# A minibinder against a Companilactobacillus HTH cro/C1-type protein

The surface covered by this binder spanned several strands, their neighbouring loops and one helix of an HTH cro/C1-type domain-containing protein from Companilactobacillus. All the structures and all the gains, losses and ties described here were computed, not measured.

The target: MNQIEKSFYNPEKNTTEIYFEKWIMEKCKVKYVDSLLVNHHYWQDSDGELWADFNNPMENVKADFNAYRERKKFMNPQNIKKLRNDLNLTIREFAELTGLGYFSISQIENNQRVQTKYQDMMFKSIKEQYETIE

The starting binder, 80 residues long: MSKDKDKDKDKDKDDKDYEQSLKIYLRALLAAILKGKDPSSIADALGRAIDVFKQYFGDDDDSKLIVLKFLIEELKKILK

Each variant carried one mutation and was compared with the baseline, the best design up to that point.

## A32->S

Where A32->S was made, predicted affinity was preserved. The alanine, in the binder's first helix, had no steady target contact, and serine only grazed the target's F54. A small polar group apparently offered that ring little, and the baseline stood.

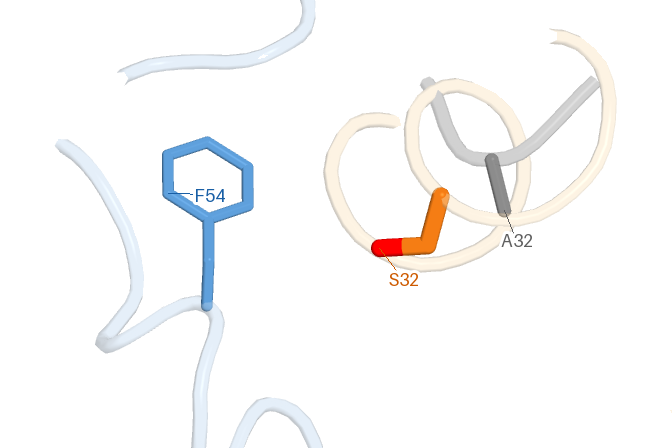
A32->S beside F54, with the old side chain gray, the new one orange and target residues blue. Here and below, any dashes link polar atoms that lie close in one sampled model; the description keeps to bonds found in a majority of the models.

## S21->V

For the S21->V variant, predicted affinity fell steeply. The first-helix serine had rested against the target's H40, whereas the variant could not be placed reliably. A branched, nonpolar side chain probably suited this spot poorly, so serine stayed.

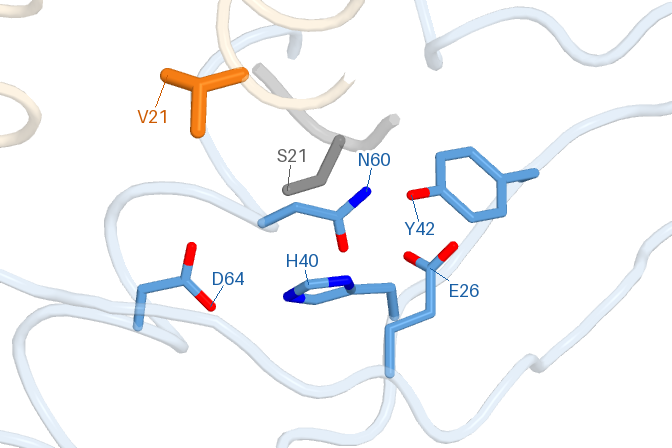
S21->V, overlaid on the earlier pose, near the target's E26, H40 and Y42.

## L34->V

The modelled interface after L34->V was plausibly less stable, and the variant was dropped. This first-helix leucine had no steady target contact, yet replacing it left the pose uncertain. Valine favors helices less, so the cost may have arisen within the binder.

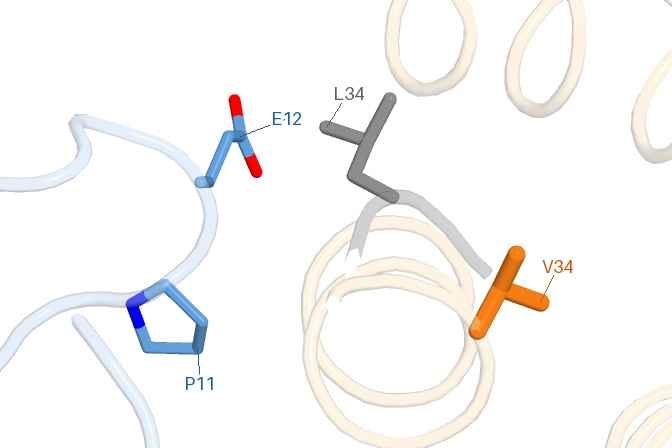
L34->V, overlaid on the earlier pose, near the target's P11 and E12.

## A28->K

A28->K left the binder's predicted hold far looser. Alanine had sat against the target's F54 from the first helix, and with lysine no dependable pose emerged. A long, charged chain presumably fitted badly against that ring, and alanine was retained.

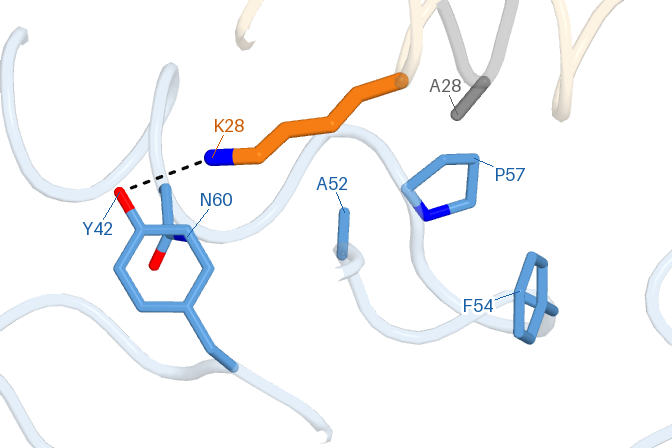
A28->K among the target's Y42, A52, F54, P57 and N60.

## Y18->S

The predicted interaction between the target and the Y18->S variant benefited. The first-helix tyrosine had made no steady contact, but serine nestled against the target's C28 and hydrogen-bonded to the backbone of K29. The binder's D15 also gained a salt bridge to K29. A smaller polar residue likely let the helix approach the target's backbone, and this became the baseline.

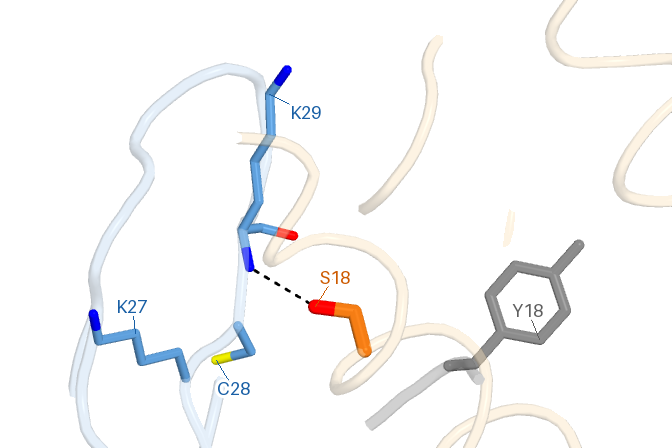
Y18->S by the target's K27, C28 and K29, with the old binder overlaid on the new pose.

## Y56->P

Against the target, Y56->P made for a far worse binder in the predictions, and it was discarded. This second-helix tyrosine had lain against the target's V30, V61, D64 and F65 and hydrogen-bonded to D64. Proline gave no trustworthy pose, probably because it removed both ring and hydroxyl and may have distorted the helix.

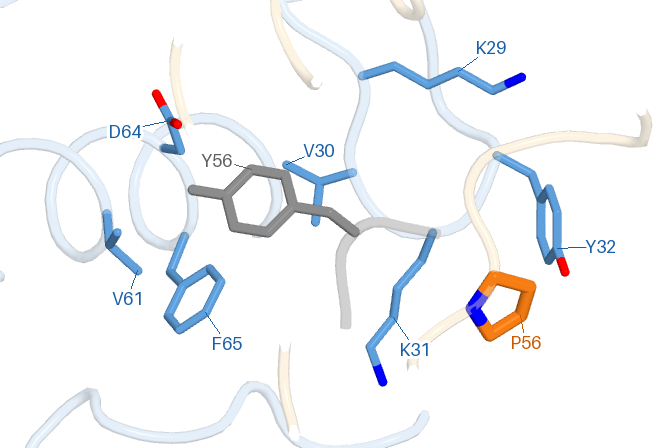
Y56->P, overlaid on the earlier pose, near the target's V30, V61, D64 and F65.

## Y56->F

Where Y56->F was made, predicted affinity dropped sharply. Phenylalanine kept the ring, but the pose again became uncertain. Since only the hydroxyl was missing, its hydrogen bond to the target's D64 looked important, and tyrosine remained.

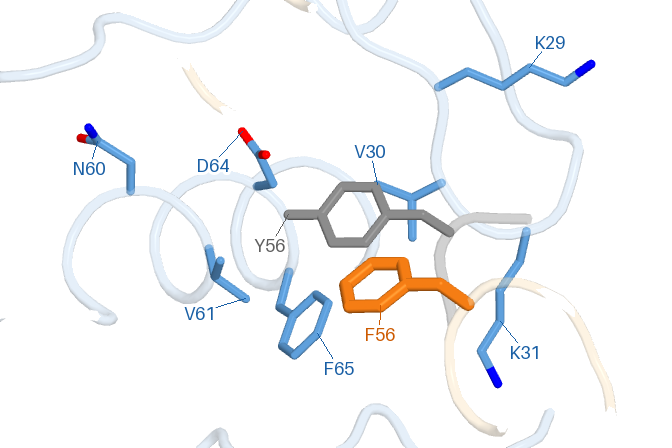
Y56->F, overlaid on the earlier pose, near the target's V30, V61, D64 and F65.

## I24->M

For the I24->M variant, computed affinity fell. The first-helix isoleucine had touched the target's Y42, L50, W51 and A52, and methionine kept all but A52. The binder's S21 gained contacts, but its S18 and Q55 lost hydrogen bonds to the target's backbone. The stiffer, branched isoleucine perhaps seated the helix better, and it stayed.

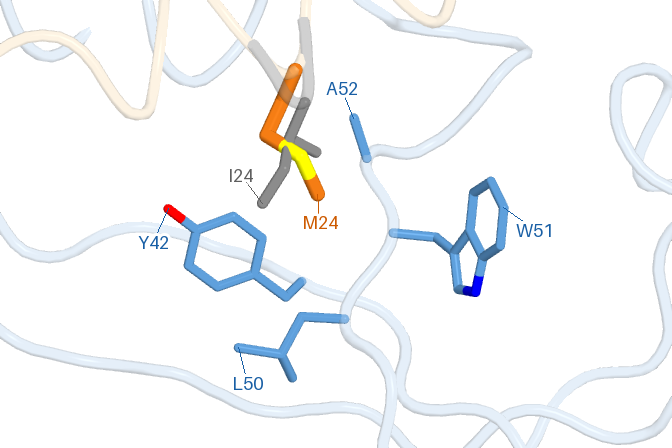
I24->M against the target's Y42, L50, W51 and A52.

## F57->Y

The modelled interface after F57->Y was plausibly as stable as before, so the baseline was unchanged. Neither ring at this second-helix position steadily touched the target. The salt bridge from the binder's D15 to the target's K29 disappeared, which suggested it contributed little.

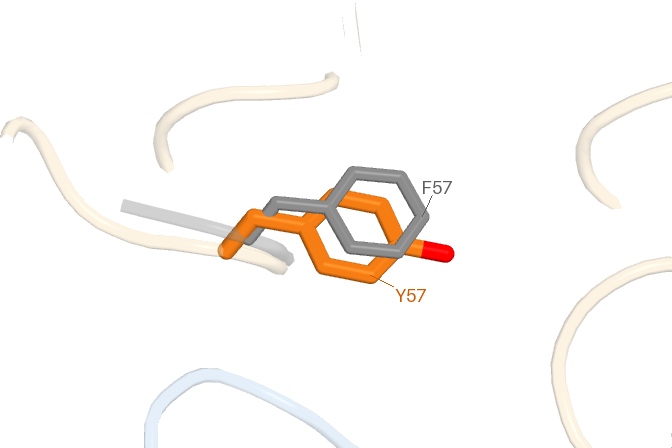
F57->Y, with no target residue close enough to be drawn.

## G58->A

G58->A left the predicted hold looser and was not kept. Neither residue in this binder loop made steady target contact. The binder's D14 gained a hydrogen bond to the target's S35, while its Q55 lost a backbone bond to the target's K31. Glycine may have allowed a turn that alanine strained.

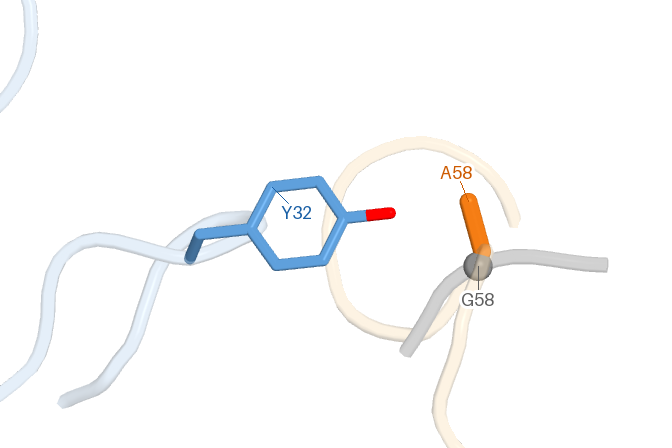
G58->A near the target's Y32.

## A32->V

The predicted interaction with the A32->V variant benefited greatly. On this baseline, alanine only brushed the target's P11 and F54, whereas valine packed against F54. It seemed to supply the nonpolar bulk that serine had lacked.

The binder's Y25 also left the target's P57 and M58, settled against Y42 and N60, and hydrogen-bonded to H40, while the binder's I24 lost touch with A52. This variant, which also carried Y18->S, became the baseline.

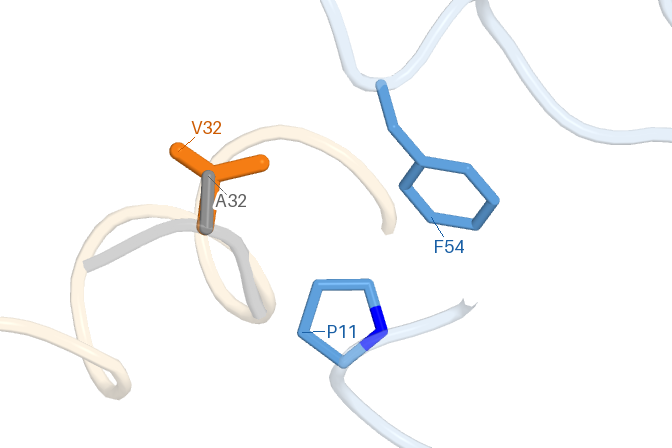
A32->V beside the target's P11 and F54.

## K77->I

Against the target, K77->I made for a far worse predicted binder and was set aside. Both residues, in the third helix, merely skimmed the target's E12. The binder's Y25, however, returned to P57 and M58 and lost H40, Y42 and N60. Removing a positive charge near E12 may have hurt, but the direct contacts did not explain so large a loss.

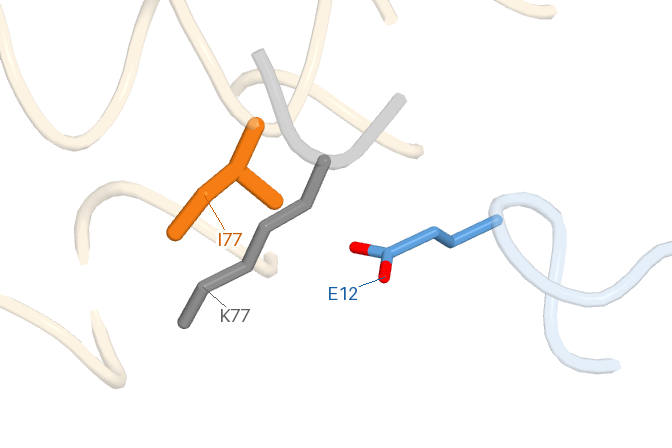
K77->I near the target's E12.

## S21->V revisited

Where S21->V was made on this baseline, predicted affinity dropped steeply. Serine by then hydrogen-bonded to the target's E26 and Y42, while valine could only lean on H40 and N60. The binder's Q20 picked up a bond to E26, but its Y25 lost H40, Y42 and N60. Both attempts suggested that this position favored a small polar residue, and serine stayed.

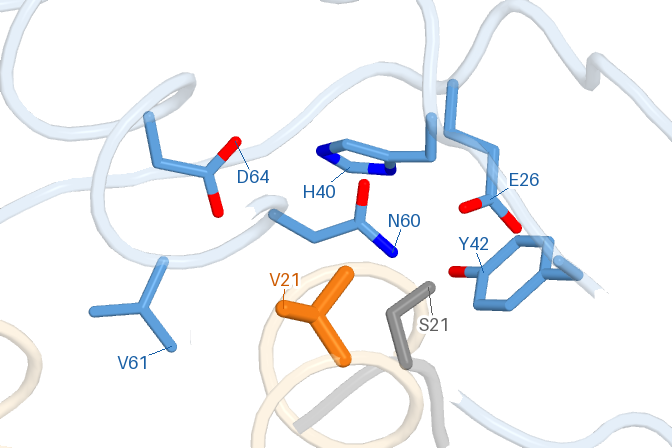
S21->V among the target's E26, H40, Y42 and N60.

## V52->T

For the V52->T variant, computed affinity fell a long way. This second-helix valine had packed against the target's M58 and F65. Threonine touched V61 instead, and the binder's Y25 again slid back to P57 and M58. The two side chains are similar in shape, so a hydroxyl in a greasy patch was the likely problem. Valine was retained.

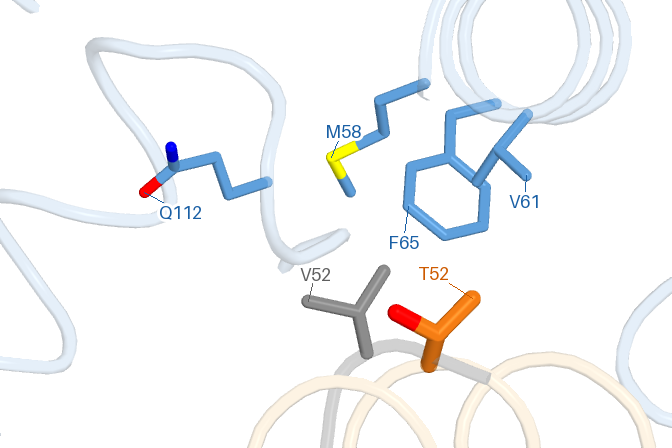
V52->T beside the target's M58, V61 and F65.

## R27->K

The modelled interface after R27->K was plausibly far less stable, and the variant was dropped. The first-helix arginine had formed salt bridges to the target's E12 and E49 while lying against W51. Lysine kept E49 and W51 but touched E12 without a salt bridge. Arginine's broad guanidinium group apparently spanned both acids as a single amine could not.

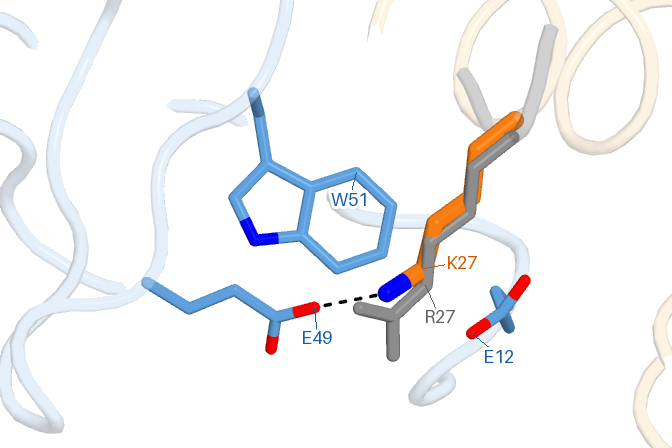
R27->K among the target's E12, E49 and W51.

## A31->F

A31->F left the predicted hold looser and was not carried forward. The first-helix alanine had touched the target's P11 and E12, and phenylalanine added F54. However, the binder's R27 lost E49 and W51, and its Y25 lost the hydrogen bond to H40. The large ring probably gained its contact by displacing more useful ones.

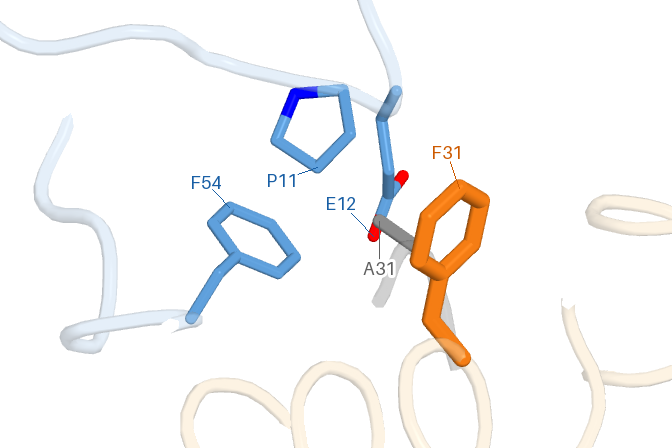
A31->F beside the target's P11, E12 and F54.

## What this target wanted

The best design overall carried Y18->S + A32->V. It was predicted to bind far better than the start, with a confidently modelled interface.

Its sequence: MSKDKDKDKDKDKDDKDSEQSLKIYLRALLAVILKGKDPSSIADALGRAIDVFKQYFGDDDDSKLIVLKFLIEELKKILK

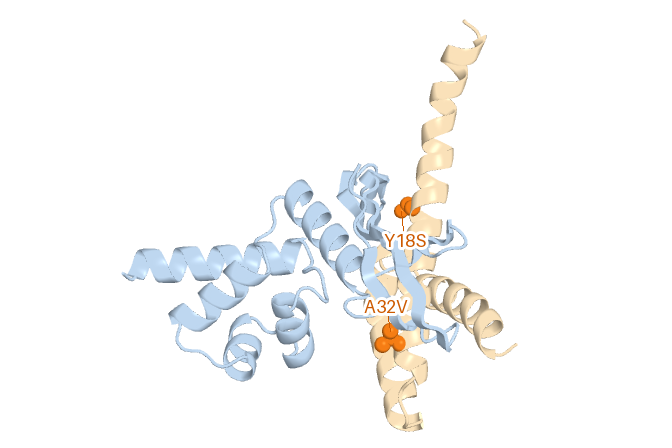
The final complex, with the target pale blue, the binder pale orange and the side chains changed from the start as orange spheres.

Along the binder's first helix, the predictions favored serine at 18, facing the target's K29 backbone, and at 21, facing E26 and Y42. They favored isoleucine at 24 against Y42, L50 and W51, and arginine at 27 between E12 and E49. Alanine suited 28 and 31, while valine at 32 reached the target's F54. The binder's Y25, never mutated, hydrogen-bonded to the target's H40 and D64, and several poorer variants lost the H40 bond.

On the second helix, they favored nonpolar valine at 52 against the target's M58 and F65, and tyrosine at 56, with its hydroxyl on D64.

The predictions disfavored bulk at binder positions 28 and 31, a polar group at 52, lysine at 27, and removing the hydroxyl at 21 or 56. They also favored keeping the binder's L34, G58 and K77, although these had little or no contact with the target.